The starting design was a 63-residue minibinder that laid two helices and an N-terminal loop against its target, a DUF4325 domain-containing protein from Sphingobacteriaceae. All structures and binding effects described here were predicted by computation, with no input from experiment.

Target sequence: MLVNIKEILNSDSALTPSSGELIYNIIEEEIASKRSISLDFKGIEIITSAFLNSAVGRLYSKYSSSELNSALHIVNIPNDDLQLLKKVIERAKAYFKDQKSFNEGLEGKFD

Starting binder sequence: MNKKELSFAYSKEFQKYADIVFSELDKFLDKSKSLSKKDKREIVKIFNDKYDETVEEIDKLRQ

In silico complex, binder last:
Amino acid sequence: MLVNIKEILNSDSALTPSSGELIYNIIEEEIASKRSISLDFKGIEIITSAFLNSAVGRLYSKYSSSELNSALHIVNIPNDDLQLLKKVIERAKAYFKDQKSFNEGLEGKFD
Amino acid sequence: MNKKELSFAYSKEFQKYADIVFSELDKFLDKSKSLSKKDKREIVKIFNDKYDETVEEIDKLRQ
Repeated sequence: MLVNIKEILNSDSALTPSSGELIYNIIEEEIASKRSISLDFKGIEIITSAFLNSAVGRLYSKYSSSELNSALHIVNIPNDDLQLLKKVIERAKAYFKDQKSFNEGLEGKFD
Repeated sequence: MNKKELSFAYSKEFQKYADIVFSELDKFLDKSKSLSKKDKREIVKIFNDKYDETVEEIDKLRQ
């Protein structure tokens, strides 16, 4: 399935967590159904970490990097935006990996 | 002992704040007839860099 961000948002600006959540919901539905999806950045002029955290970064709370590398494909992204996306993804991996290890160590303790 | 939350970037309350900030910025930039598209991109980049710095600093405080 090909999803163009500009068409979903009806805008060439991808700025907010709430707009990112719209994209996240589409991606998550496809991956949960064991399908693949291509996220198409064609026509997006301005993008933020706030949008990308919500749209893509949050997926790492539910899916492994292996699952996402197989199921989620990024297309038509300019180099500067790709570098921002890579930063978002690496930060998400660290956050969710650290959170899982911490929670496992605390399970059944202080409530 | 307090619950440990995900990074502040993923806090629902902080995401609502970020929604307001970037929504209002977008509205302001759309009304600014003297700003080029390049200027608007640069202004958004400045706000985004500060947003990322803020999240990083807040996450350090949760250490």

In the binder's first helix, D19 hydrogen-bonded to target S18, and F22 lay against target L15, T48 and A50. The second helix followed the target's E45–A50 stretch, with N48 and D52 hydrogen-bonding to target S49. From the loop, binder Y10 reached target N53, G57, R58 and F96. Each variant below was compared with its parent, the best design up to that point, and all replacements were in the binder.

K37L/N48D/D52P was predicted to bind far worse and was discarded. L37 exchanged a salt bridge to target D12 for contact with target I46, while D48 kept the hydrogen bonds to target S49. P52 lost its own bond to that serine and the salt bridges to target K87 and R91. Proline lacks a backbone NH, so it may also have strained the second helix.

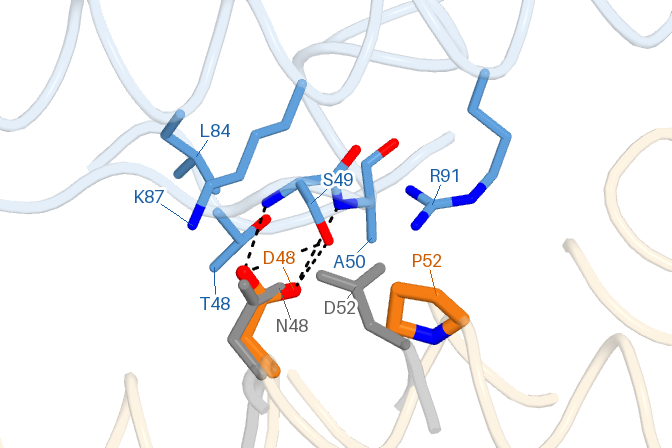
N48D and D52P near target S49, K87 and R91, with old side chains in gray, new ones in orange and target residues in blue. These views use one predicted model apiece and draw its polar contacts as dashes; the text goes by what most predictions agree on, which may be fewer bonds.

L6I/S23V left predicted binding about the same, and the parent was retained. The loop residue at position 6 shifted from target F96 and Q99 to Y95, and V23 only grazed target T16, as the serine had. Binder Y51 gained a hydrogen bond to target N53 without evident benefit.

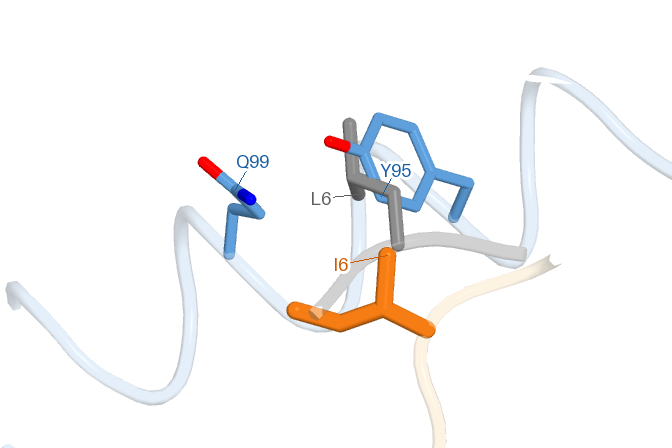
L6I beside target Y95 and Q99, with the old binder superimposed on the new pose.

L6P/K37L/D52N was predicted to bind better and became the parent. P6 made no lasting contact, L37 rested against target E45 and I46, and N52 kept the hydrogen bond to target S49 while giving up the salt bridges. Elsewhere, binder K4 paired with target D98, and Y51 bonded to target N53. No single replacement could be credited, but the contrast with the first variant suggested that N48D or the helical proline, rather than K37L, had done the damage there.

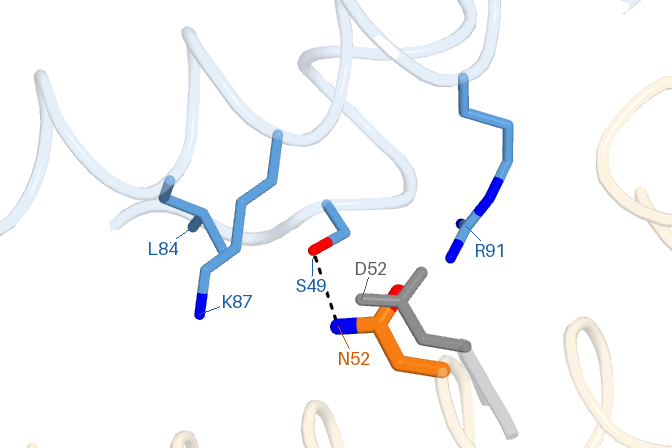
D52N among target S49, L84, K87 and R91.

For L37F/K40E/R41L, the prediction was far worse binding, and the parent stood. F37 touched the same residues as leucine, and E40 lost a marginal contact with target I46. L41 still met I46 but could not reproduce the arginine's hydrogen bond to the target E45 backbone. That loss, along with added negative charge in the vicinity of E45, offered a plausible explanation.

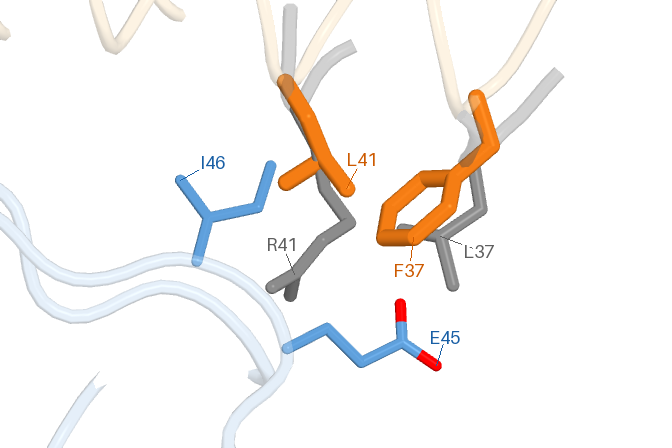
L37F and R41L against target E45 and I46.

D19F/L37I was also predicted to bind far worse and was set aside. I37 preserved the leucine's contacts. F19 stayed against target P17 and S18 but lost the hydrogen bonds to the serine's side chain and backbone. Aspartate is well suited to accepting such bonds near the start of a helix, and covering these polar groups with a phenyl ring probably left them unsatisfied.

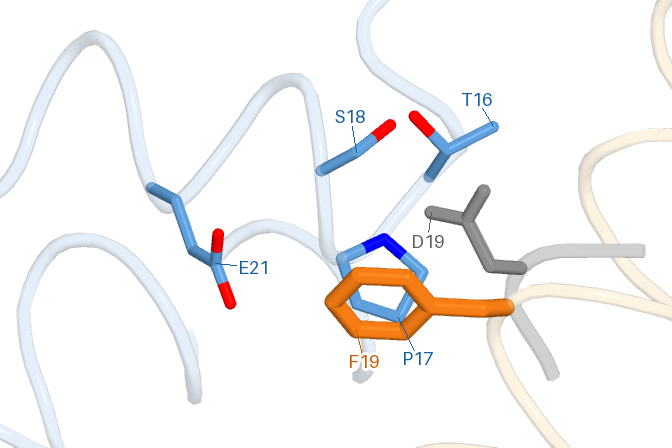
D19F beside target T16, P17, S18 and E21.

Q15V/D30K was predicted to bind better, and both replacements were carried forward. V15 offered a compact nonpolar surface to target P17, where the glutamine had also rested. K30 reached target S11 with a hydrogen bond, whereas the aspartate had had no consistent partner. Binder D26 and N52 also gained hydrogen bonds, to target S13 and R91 respectively. The added polar contacts may have helped, although the two replacements were not tested apart.

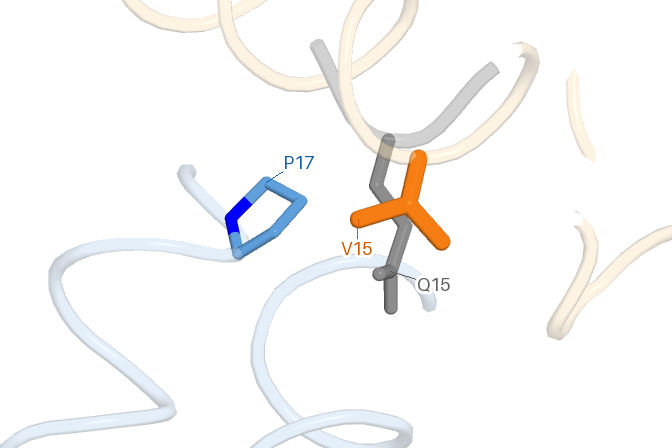
Q15V next to target P17.

Binding was predicted to be worse with K4E/Y10F, which was not kept. E4 abolished the salt bridge to target D98 and gave this part of the loop the same charge as its former partner. F10 retained most of the tyrosine's contacts but no longer reached target Y95. Either change could have loosened the loop.

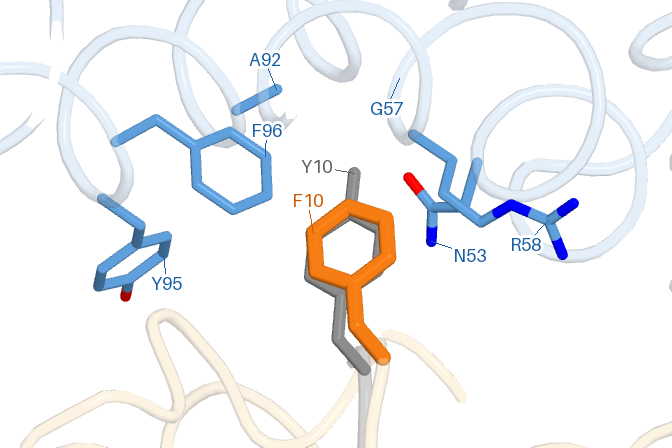
Y10F among target N53, G57, R58, A92, Y95 and F96.

K4Q/F22Y/N52H was predicted to bind far worse and was rejected. Neutral Q4 lost the pairing with target D98. Y22 kept the phenylalanine's neighbors and H52 still bonded to target S49 and R91, but binder N48 lost its bond to the S49 side chain. The extra hydroxyl or the bulkier imidazole may have disturbed the fit in this region.

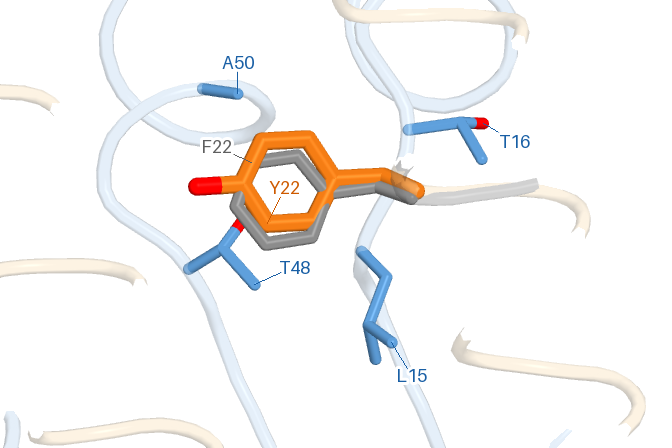
F22Y against target L15, T16, T48 and A50.

K4Y/F22A/V55M likewise gave far worse predicted binding, leaving the parent in place. Y4 could not form the salt bridge, and M55 only brushed target R91, against which valine had rested. A22 was too short to reach target T48 and A50, probably leaving a gap at the center of the interface. Binder L37 and R41 also lost contact with target I46.

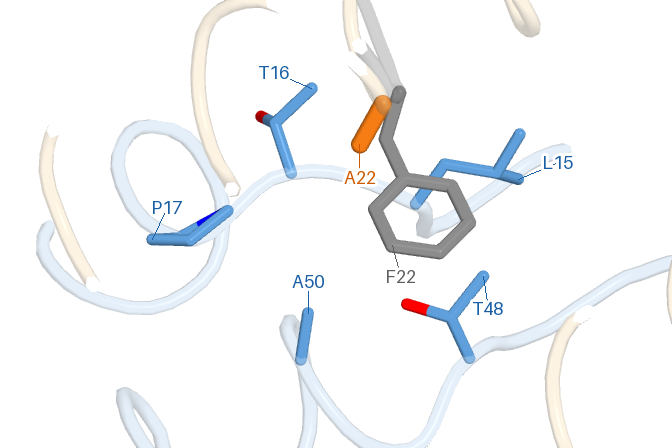
F22A with target L15, T16, P17, T48 and A50.

F22W/D26Y/N48T was predicted to bind far worse and was dropped. W22 met the same target residues as phenylalanine. Y26 hydrogen-bonded to target S11 instead of S13, while binder K30 lost its bond to S11. T48, shorter than the binder's original asparagine, no longer bonded to the backbone or side chain of target S49, which seemed a likely part of the cost.

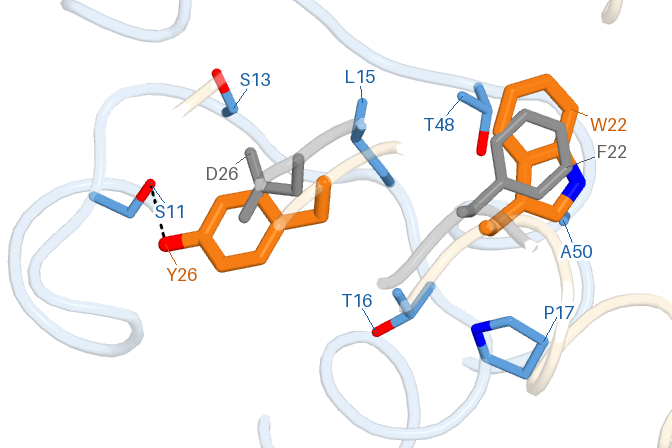
F22W and D26Y near target S11, S13, L15, T16, T48 and A50.

With F22W/R41Y, predicted binding was again far worse, and the parent was unchanged. Y41 lost the hydrogen bond to the target E45 backbone and made only glancing contacts, including with the acidic target residues D80 and D81. The larger ring of W22 gained no new partners, and the contacts did not show whether it added to the penalty.

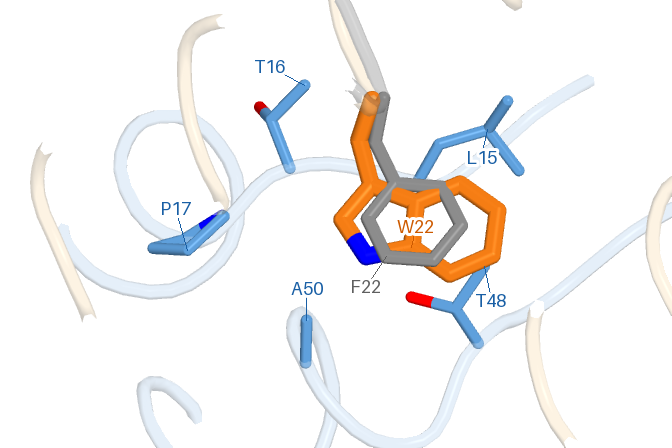
F22W against target L15, T16, P17, T48 and A50.

L25D/R41K was predicted to bind worse and was not adopted. K41 preserved the positive charge and the contact with target I46, but not the bond to the E45 backbone, suggesting that arginine's reach and guanidinium geometry mattered. D25 scarcely met target L15. Since the leucine had not engaged the target either, any cost at this position may have arisen within the binder.

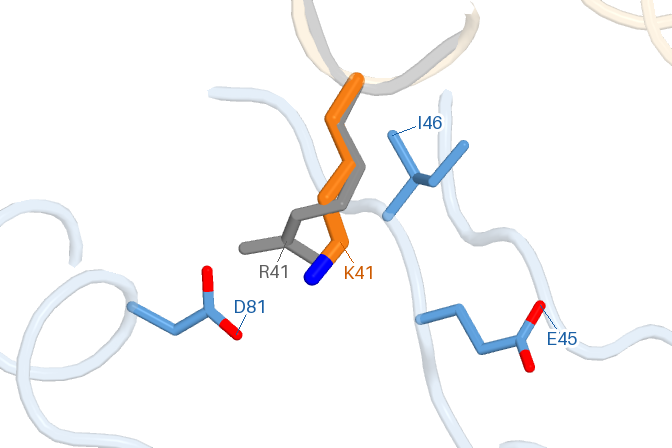
R41K near target E45, I46 and D81.

A18S/E56A made essentially no difference to predicted binding, so the parent was kept. Binder S18, like the alanine, only skimmed target P17. A56 gave up a salt bridge to target R91, which therefore appeared dispensable, perhaps because exposed charge pairs gain little over their interactions with water.

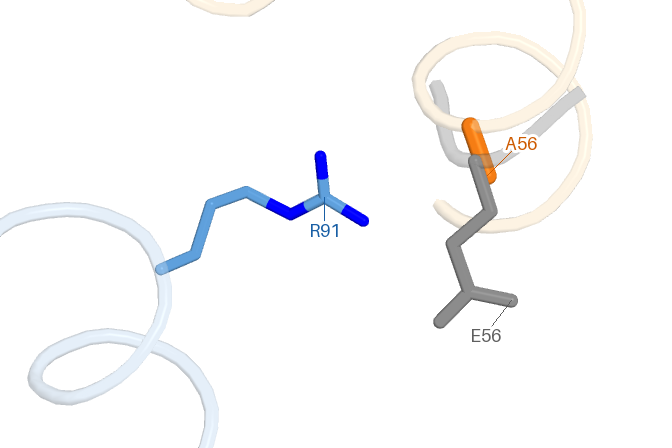
E56A opposite target R91.

L25Q/D26Y was predicted to bind far worse and was abandoned. Q25 stayed clear of the target. Y26 lay against target S13 and L15 without the aspartate's hydrogen bond, and binder K30 and F22 lost their contacts with target S11 and T16, respectively. Both variants containing Y26 thus lost the bonds from positions 26 and 30 to target S13 and S11, consistent with a ring too bulky for this edge.

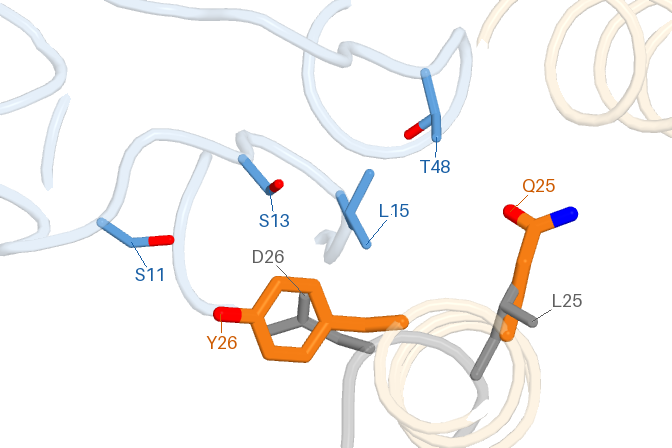
D26Y and L25Q near target S11, S13, L15 and T48.

Far worse binding was also predicted for L25H/K30E/V55I, which did not replace the parent. H25 and I55 made only faint contact with target L15 and R91, respectively. E30 lost the bond to target S11, and the bond from binder D26 to target S13 disappeared as well. Returning an acid to position 30 may have undone the earlier gain along this target loop.

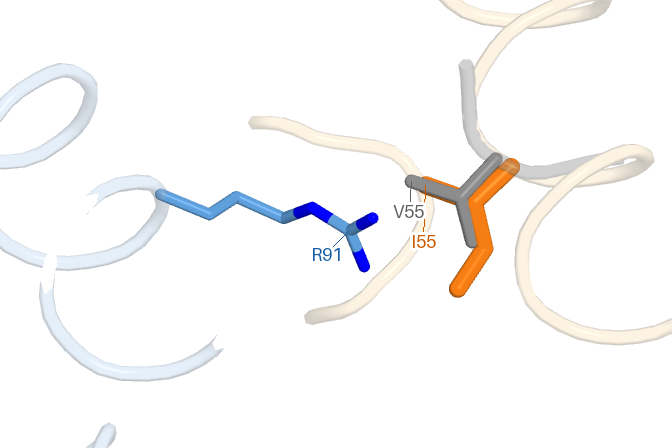
V55I beside target R91.

R41L/V44I/N48Q was predicted to bind far worse and was discarded. I44 kept the valine's contacts with target L15 and I46, and Q48 retained the bonds to target S49. L41 again lacked the bond to the target E45 backbone. Binder D26, K30 and L37 lost their links to target S13, S11 and I46, so the longer side chains at 44 and 48 may have nudged the helices out of position.

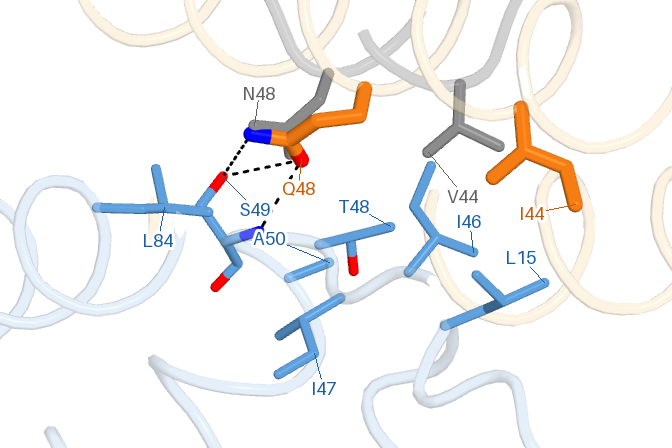
N48Q and V44I along target L15, I46, I47, T48, S49, A50 and L84.

F22L/R41Y/V44A was predicted to bind worse, and the parent was retained. L22 no longer reached target T48 and A50, A44 lost target L15 and hardly touched I46, and Y41 lacked the backbone hydrogen bond. The smaller side chains probably thinned the nonpolar packing, although the contacts did not explain why the penalty was milder than in other variants with similar losses.

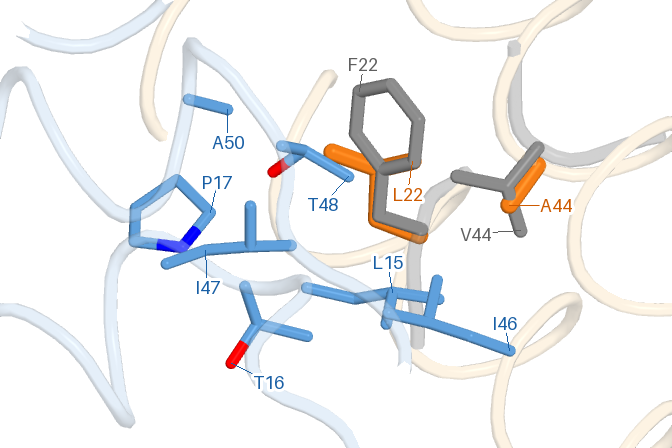
F22L and V44A facing target L15, T16, P17, I46, I47, T48 and A50.

The best design overall carried L6P/Q15V/D30K/K37L/D52N. It had a confidently modelled interface and was predicted to bind far better than the starting design.

Final binder sequence: MNKKEPSFAYSKEFVKYADIVFSELDKFLKKSKSLSLKDKREIVKIFNDKYNETVEEIDKLRQ

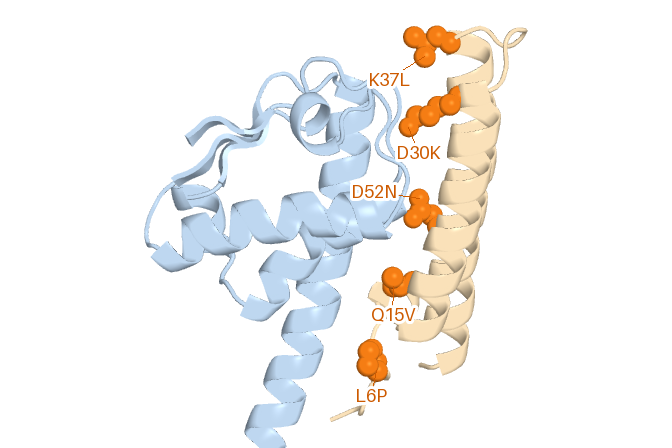
The final complex, with the target in pale blue, the binder in pale orange and side chains that differ from the start as orange spheres.

Taken together, the predictions favored a closely fitted nonpolar center bordered by specific hydrogen bonds, although every variant combined replacements and single-position preferences remained inferences. The center comprised binder F22 against target L15, T16, T48 and A50, with modest aliphatic side chains nearby: V44 and L37 at target I46, and V15 at target P17. Around it, the favored polar residues were D19 for target S18, D26 and K30 for target S13 and S11, R41 for the target E45 backbone, and N48 and N52 for target S49. The favored loop kept a positive K4 opposite target D98 and the aromatic Y10 against target N53, G57, R58, Y95 and F96.

The predictions disfavored variants that resized F22, replaced R41 even with lysine, altered N48 or L25, put rings in place of D19 or D26, removed the positive charge at 4 or 30, or introduced proline into the second helix. Binder positions 6, 18, 23 and 56 appeared more tolerant, and salt bridges to target D12, K87 and R91 did not appear essential.